The target was a putative RNA-binding protein from Hamiltosporidium, possibly just one domain of it. The site was a patch where two helices meet a short strand and its neighbouring loops, and the binder was a 114-residue nanobody, numbered here sequentially along its chain. Every structure and binding effect below came from computer prediction, with nothing measured.

Target sequence: MIFRAHISNLHKSCTQETLLKEFKGYSNILEIKVPKNKYGYNKGYAFIDFSSSVEYLRFIKENNGTFINGKPIKIRKSKNSPLNENMVIYKK

Starting nanobody: QVQLVESGGGLVQAEGSLRLSCLVSGDVPSRYTIGWYRQAPGKQREFVARIFSNGDTVYADSVRGRFTISKDNSKKTLYLQMGSLQPEDTAVYYCRLRSYGSYWGQGTQVTVSS

Structure prediction before any mutation:
């Protein structure tokens, strides 16, 4: 089962690599998606998929409102999805 | 730049209390978040508590009800009051300020004996 978090208020310079580095301390990350516009900038939001509900809830509670690249991010629960084939598990 | 200096750590018996301080100095940004993290031997550094400018607080579940974060803006000091300490609370405790960058103190050791 996939537990998706929605992150908003991202500085336009944030990339998947930025978020991977920031969130190294959380296990069971399946994927980090940073949608981009036609000019190559992120759209101000991202998704992080977890395989563990415990890590997912801990992640949201502990990181909501913290600053990344000078902006306070907002994290909320998103729609849950089944695990996808070929997903990469990101962890420490 | 920002400097963070923790103090108040030490050796304490289980069920005891300690108060940690974090002195914030230097070119402090106007917008930031600040809080406490800890790292036990062989473990990753983990979140403990955060306080926002409006006074709202967030705690890790493992410390909720036992620890209290607060700050004194006139003294530029962040506090962590730790009560009902258990051996599992043994760690190096770090103050962290986040803005454009992320700033860490050098840490203060808390050791809780059984």
């Amino acid at each position: 089962m996939i537990f998706r978090a929605h992150i908003s208020n991202l500085h336009k310079s944030c990339t998947q690599e930025t978020l991977l580095k920031e969130f190294k301390g959380y296990s069971n990350i399946l994927e980090i998606k940073v949608p981009k516009n036609k000019y190559g900038y992120n759209k101000g939001y991202a998704f992080i998929d977890f395989s563990s509900s415990v890590e997912y809830l801990r992640f949201i509670k502990e990181n909501n409102g913290t600053f990344i690249n000078g902006k306070p991010i907002k994290i909320r629960k998103s729609k849950n999805s089944p695990l996808n084939e070929n997903m990469v598990i990101y962890k420490k | 730049q920002v400097q963070l200096v923790e103090s108040g750590g030490g050796l304490v018996q289980a069920e005891g209390s300690l108060r940690l301080s974090c002195l914030v100095s230097g070119d402090v940004p106007s917008r930031y978040t600040i809080g406490w993290y800890r790292q036990a031997p062989g473990k990753q550094r983990e979140f403990v508590a955060r306080i926002f400018s409006n006074g709202d607080t967030v705690y890790a579940d493992s410390v909720r009800g036992r620890f209290t974060i607060s700050k004194d803006n006139s003294k530029k000091t962040l506090y962590l009051q730790m009560g009902s300490l258990q051996p599992e609370d043994t760690a190096v405790y770090y103050c962290r300020l986040r803005s454009y960058g992320s700033y860490w103190g050098q840490g203060t050791q808390v050791t809780v004996s059984s």

On the target, the site included helical residues Glu22, Lys61 and Glu62, strand residues Gly65, Thr66 and Phe67, and loop residues Asn64, Asn69 and Gly70. Each mutant was built on the best nanobody so far, the incumbent, and compared with it.

The first mutation was Phe52Leu in CDR2, where the binder's ring lay against target Gly65. If I had to sum up its predicted binding in a word, it'd be worse. The mutant could not be placed reliably on the target. Glycine leaves its backbone exposed, and a flat ring probably covered that surface better than a branched leucine.

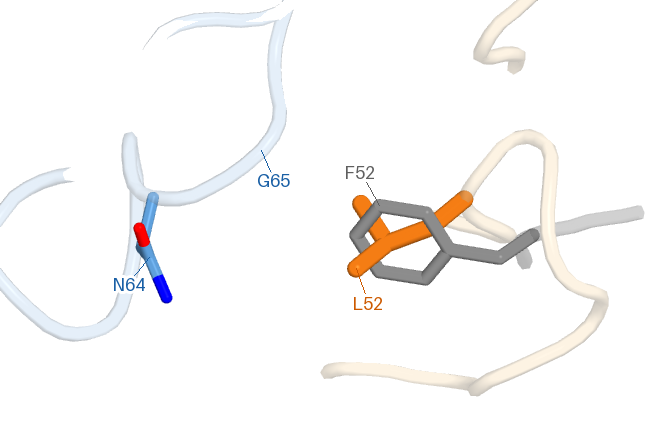
Phe52Leu near target Asn64 and Gly65, with the old side chain gray, the new one orange and target residues blue. These views use one predicted model apiece and draw its polar contacts as dashes; some don't hold up in repeat predictions, and the text doesn't count them.

Ser99Arg changed a CDR3 residue whose backbone hydrogen-bonded to the backbone of target Gly70. Within the binder, this change decreased predicted affinity, and no dependable binding mode emerged. Arginine can form the same backbone bond in principle, so the contacts alone did not explain the drop.

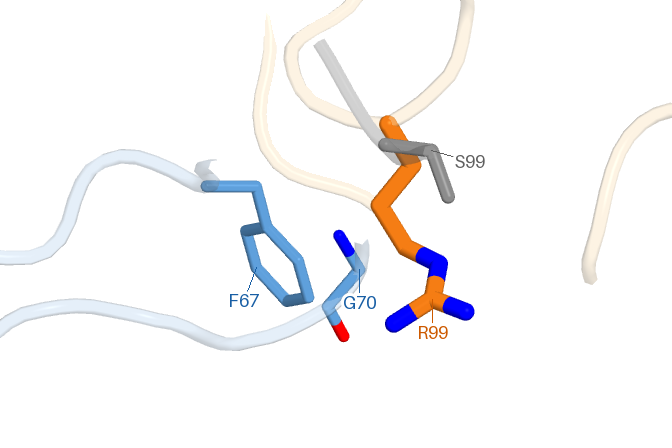
Ser99Arg laid onto the earlier pose, beside target Phe67 and Gly70.

Tyr32Lys/Arg96Gly altered two loops. In CDR1, Tyr32 only grazed target Phe67, while in CDR3, Arg96 formed a salt bridge with target Glu22. With both mutations, modelled engagement was severely impaired and the binder's placement became uncertain. Losing the salt bridge was the obvious suspect, but this mutant could not separate the two changes.

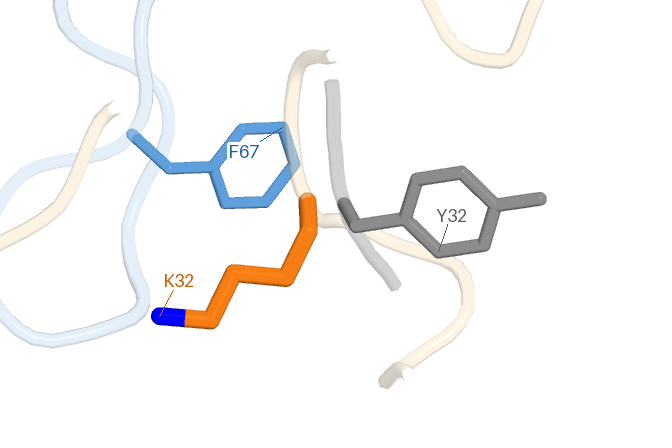
Tyr32Lys shown with target Phe67.

Phe52Tyr/Arg98Gln added a hydroxyl to the ring over target Gly65 and replaced a CDR3 arginine that paired with target Glu22 and both hydrogen-bonded to and rested on Thr66. Predicted affinity improved, and this became the incumbent.

Tyr52 stayed on Gly65 and gained a hydrogen bond to the target's Asn64 backbone. Gln98 hydrogen-bonded to Glu22, Thr66 and the Phe67 backbone, and also leaned on Phe67. Elsewhere in the binder, Thr33 picked up a bond to the Phe67 backbone, while Tyr59 lost its backbone bond to target Lys61. Closer pairing with the target's backbone may have outweighed the lost salt bridge, though neither mutation could be credited alone.

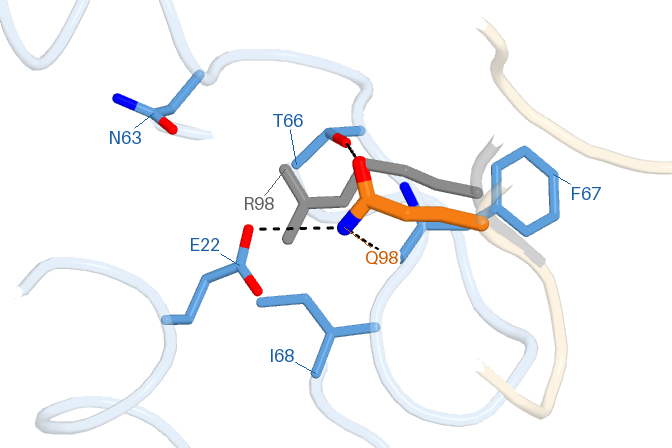
Arg98Gln among target Glu22, Asn63, Thr66, Phe67 and Ile68.

Arg96Ser changed the remaining binder arginine that paired with target Glu22. Set against the incumbent, its computed binding was far inferior, with no trustworthy arrangement of the complex. Serine is short and uncharged, so I inferred that the position needed arginine's reach, its charge or both.

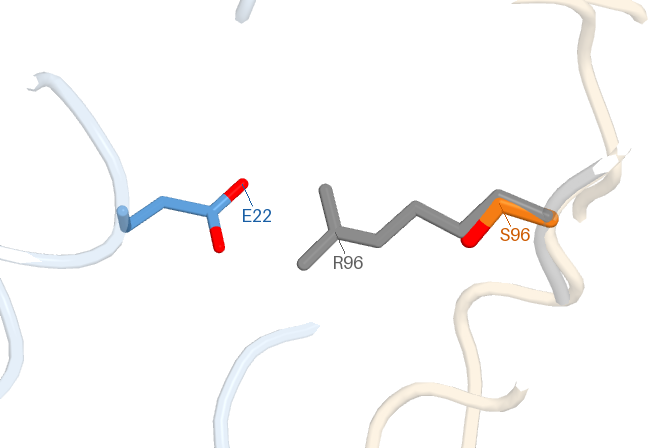
Arg96Ser laid onto the earlier pose, opposite target Glu22.

Ser99Asn put a somewhat larger polar group on the residue that bonded, backbone to backbone, with target Gly70. Predicted binding was much weaker, and the mutant found no convincing position. Asparagine may have disturbed the local shape of CDR3, but the contacts offered no direct explanation.

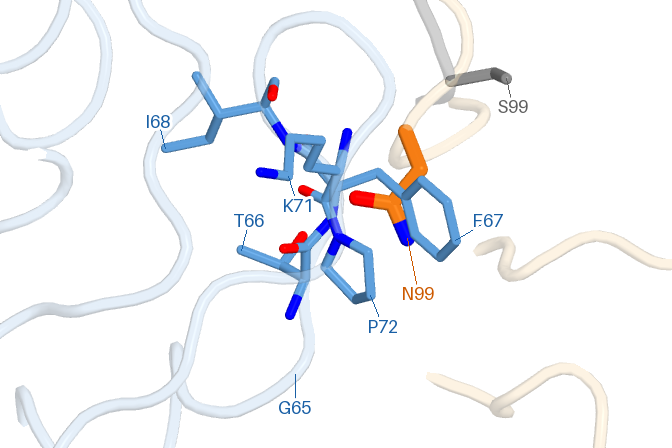
Ser99Asn laid onto the earlier pose, near target Thr66, Phe67, Ile68 and Pro72.

Arg50Tyr replaced a CDR2 side chain that hydrogen-bonded to the backbone of target Glu62. In brief, the prediction was far worse, and it left the binding geometry unresolved. Arginine is a flexible donor well suited to backbone carbonyls near the end of a helix, and a rigid tyrosine probably could not do the same job.

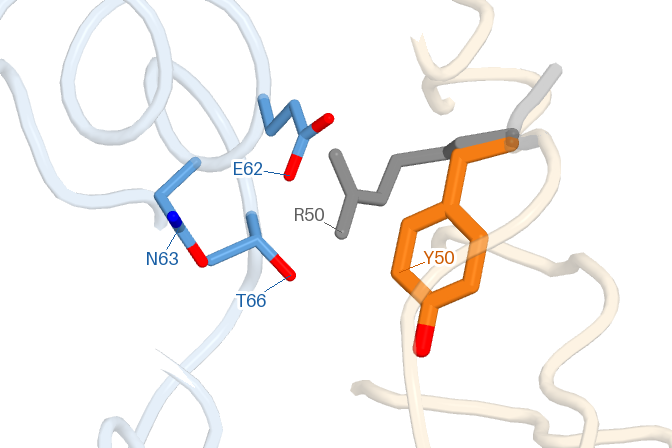
Arg50Tyr laid onto the earlier pose, facing target Glu62, Asn63 and Thr66.

Ser99Phe introduced an aromatic ring at the backbone link to target Gly70. The change lowered computed affinity. Phe99 nevertheless kept that link and added another to the backbone of target Asn69. Binder Arg50 came to rest on Thr66, while Gln98 lost its hydrogen bond to that threonine, which may have been part of the cost. Since this bulky residue still docked and asparagine had not, size alone could not explain position 99.

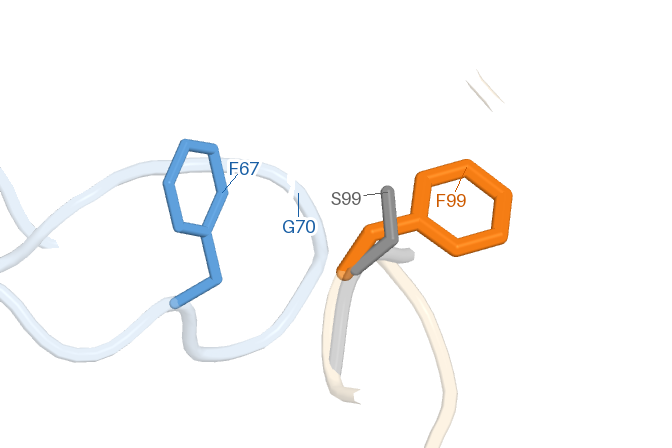
Ser99Phe beside target Phe67 and Gly70.

Thr33His/Val58Tyr enlarged two side chains. In CDR1, Thr33 hydrogen-bonded to target Thr66 and the Phe67 backbone and sat against Phe67, while in CDR2, Val58 touched target Lys61. Expected engagement was badly impaired, and no credible complex was obtained. Either ring might have crowded the interface, and I could not tell which mattered.

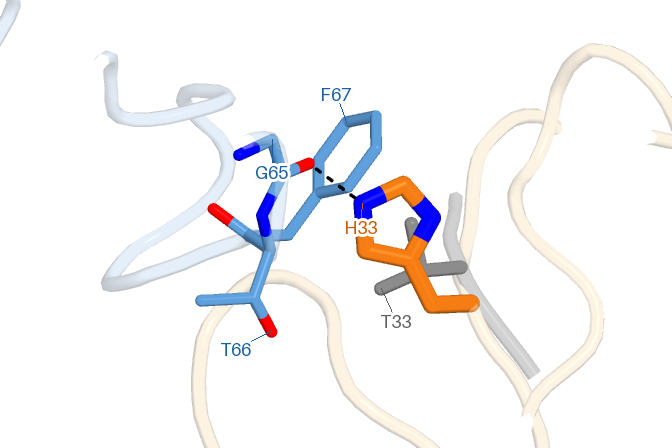
Thr33His shown with target Gly65, Thr66 and Phe67.

Thr33Ile on its own replaced the threonine that bonded to target Thr66 and Phe67 with a nonpolar residue branched in the same way. Modelled affinity improved, and the mutant took over as incumbent.

Ile33 gave up the hydrogen bonds and nestled against both Thr66 and Phe67. Binder Arg50 gained contact with Thr66, and Tyr52 bonded to the Gly65 backbone. Meanwhile, Val58 left Lys61, and Gln98 lost its Glu22 bond and its packing against Phe67. A snug hydrophobic fit was apparently worth more here than threonine's hydrogen bonds, which have to compete with water.

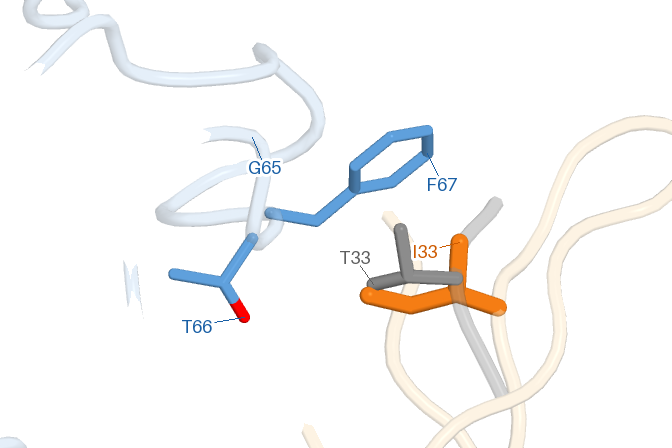
Thr33Ile against target Gly65, Thr66 and Phe67.

Ile33Met put a longer, unbranched side chain into that contact with target Thr66 and Phe67. Its predicted binding was inferior to the incumbent's. Met33 touched the same residues, and binder Tyr52 and Tyr100 gained contact with Phe67 and Gly70, respectively. However, binder Arg31 came off Phe67, Arg50 came off Thr66, and Gln98 lost its Thr66 bond. Hydrophobicity alone seemed insufficient, with isoleucine's compact shape probably suiting its neighbours better.

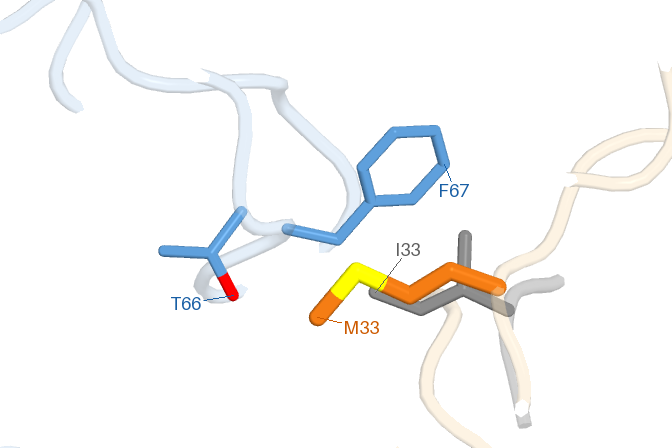
Ile33Met next to target Thr66 and Phe67.

Ile33Phe/Ser99Thr placed a ring where isoleucine met target Thr66 and Phe67, and added a methyl group to the serine linked to target Gly70. Computed binding was much weaker, without a reliable docked structure. Crowding at 33 or a distorted loop at 99 were both plausible causes, and neither mutation was tested alone.

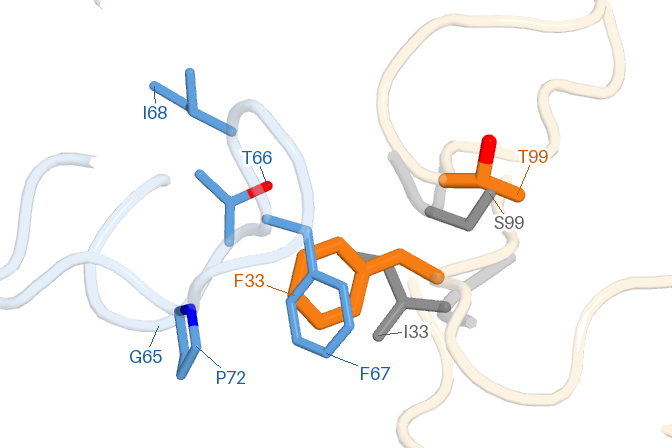
Ile33Phe/Ser99Thr laid onto the earlier pose, around target Gly65, Thr66, Phe67, Ile68 and Pro72.

Gln98Lys changed a residue that, by this stage, hydrogen-bonded to target Thr66 and the Phe67 backbone. In a word, the prediction was better, making this the new incumbent.

Lys98 retained those bonds, formed a salt bridge with target Glu22 and lay against Phe67. Binder Arg50 also gained a bond to the Asn64 backbone. Lysine seemed to combine the charge of the original arginine with the strand contacts glutamine had made, its flexible carbon chain suiting the neighbouring ring.

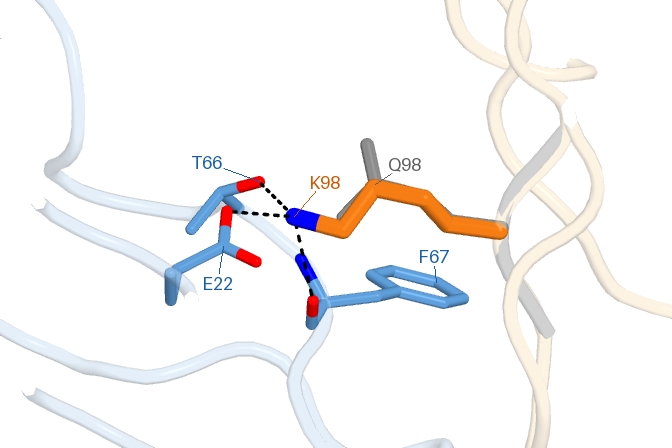
Gln98Lys among target Glu22, Thr66 and Phe67.

Asn54Gly removed a CDR2 side chain that had no consistent contact with the target. The change sharply decreased predicted affinity, and the binder's position was no longer well defined. No lost contact accounted for this. Glycine might have loosened the loop carrying Arg50 and Tyr52, but that was only a guess.

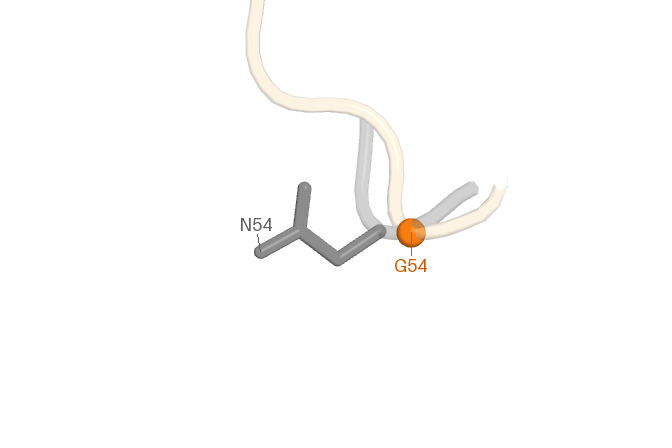
Asn54Gly laid onto the earlier pose, with no target residue close enough to be drawn.

Arg96Gly, this time alone, deleted the side chain forming a salt bridge with target Glu22. Modelled engagement was heavily impaired, with no dependable placement. Together with the serine mutant, this suggested that Lys98 could not stand in for Arg96, although glycine may also have made CDR3 floppier.

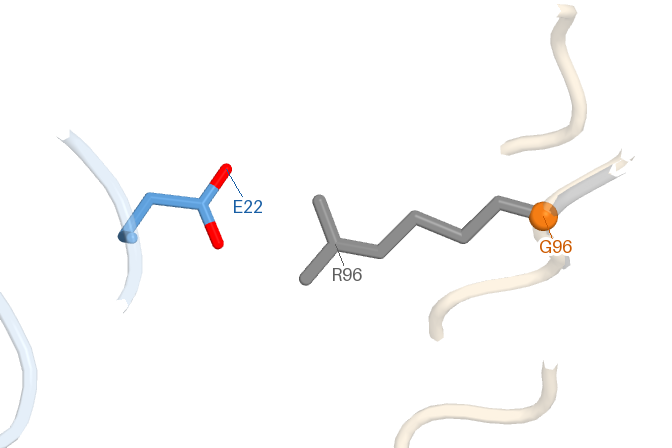
Arg96Gly laid onto the earlier pose, across from target Glu22.

Ser99Arg was then applied to the current incumbent, where serine still made its backbone bond to target Gly70. Predicted affinity was greatly reduced, and the binding mode was again uncertain. The intervening mutations had not made arginine acceptable. Serine may best have supported this loop's shape, though the contacts did not establish why.

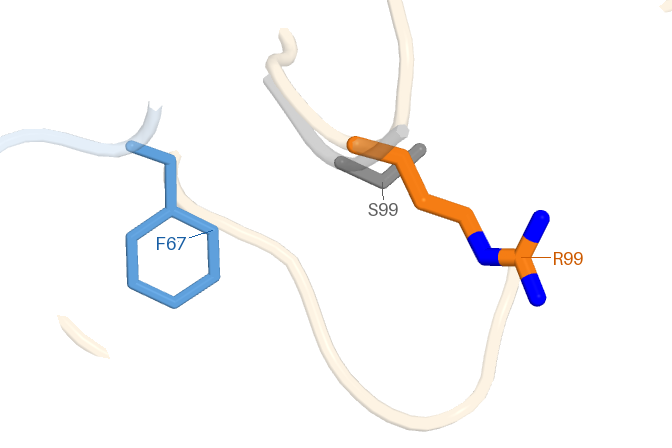
Ser99Arg laid onto the earlier pose, near target Phe67.

The best design overall carried Thr33Ile/Phe52Tyr/Arg98Lys. Its predicted binding was far better than the starting nanobody's, with moderate confidence in the modelled interface.

Final nanobody: QVQLVESGGGLVQAEGSLRLSCLVSGDVPSRYIIGWYRQAPGKQREFVARIYSNGDTVYADSVRGRFTISKDNSKKTLYLQMGSLQPEDTAVYYCRLKSYGSYWGQGTQVTVSS

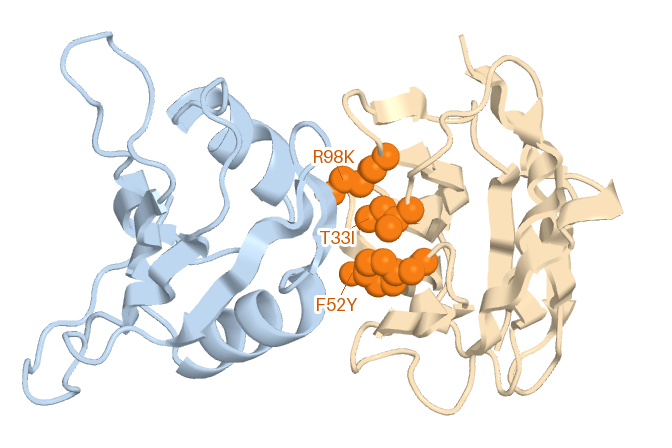
The final complex, with the target pale blue, the binder pale orange and side chains that differ from the start as orange spheres.

Taken together, the predictions favored a binder that covered the target's Gly65 to Phe67 strand and met Glu22 with positive charge. That meant arginine at binder position 96, lysine at 98 to reach both Glu22 and the strand, and a compact, branched hydrophobe at 33 against Thr66 and Phe67. They also favored an aromatic ring at 52 over Gly65, arginine at 50 for the Glu62 and Asn64 backbone, and serine at 99 beside Gly70. Around the edge, binder Arg31 met Phe67 and Gly70, Tyr100 met His11 and Asn69, and framework residues Phe47 and Asp61 met Glu62 and Lys61, though none of these was varied.

The changes to avoid, by these predictions, were small neutral residues at 96, tyrosine at 50, leucine at 52, methionine at 33, any tested replacement of Ser99, and glycine at 54 despite its lack of steady target contact. Rings at 33 also looked unpromising, but they appeared only in double mutants.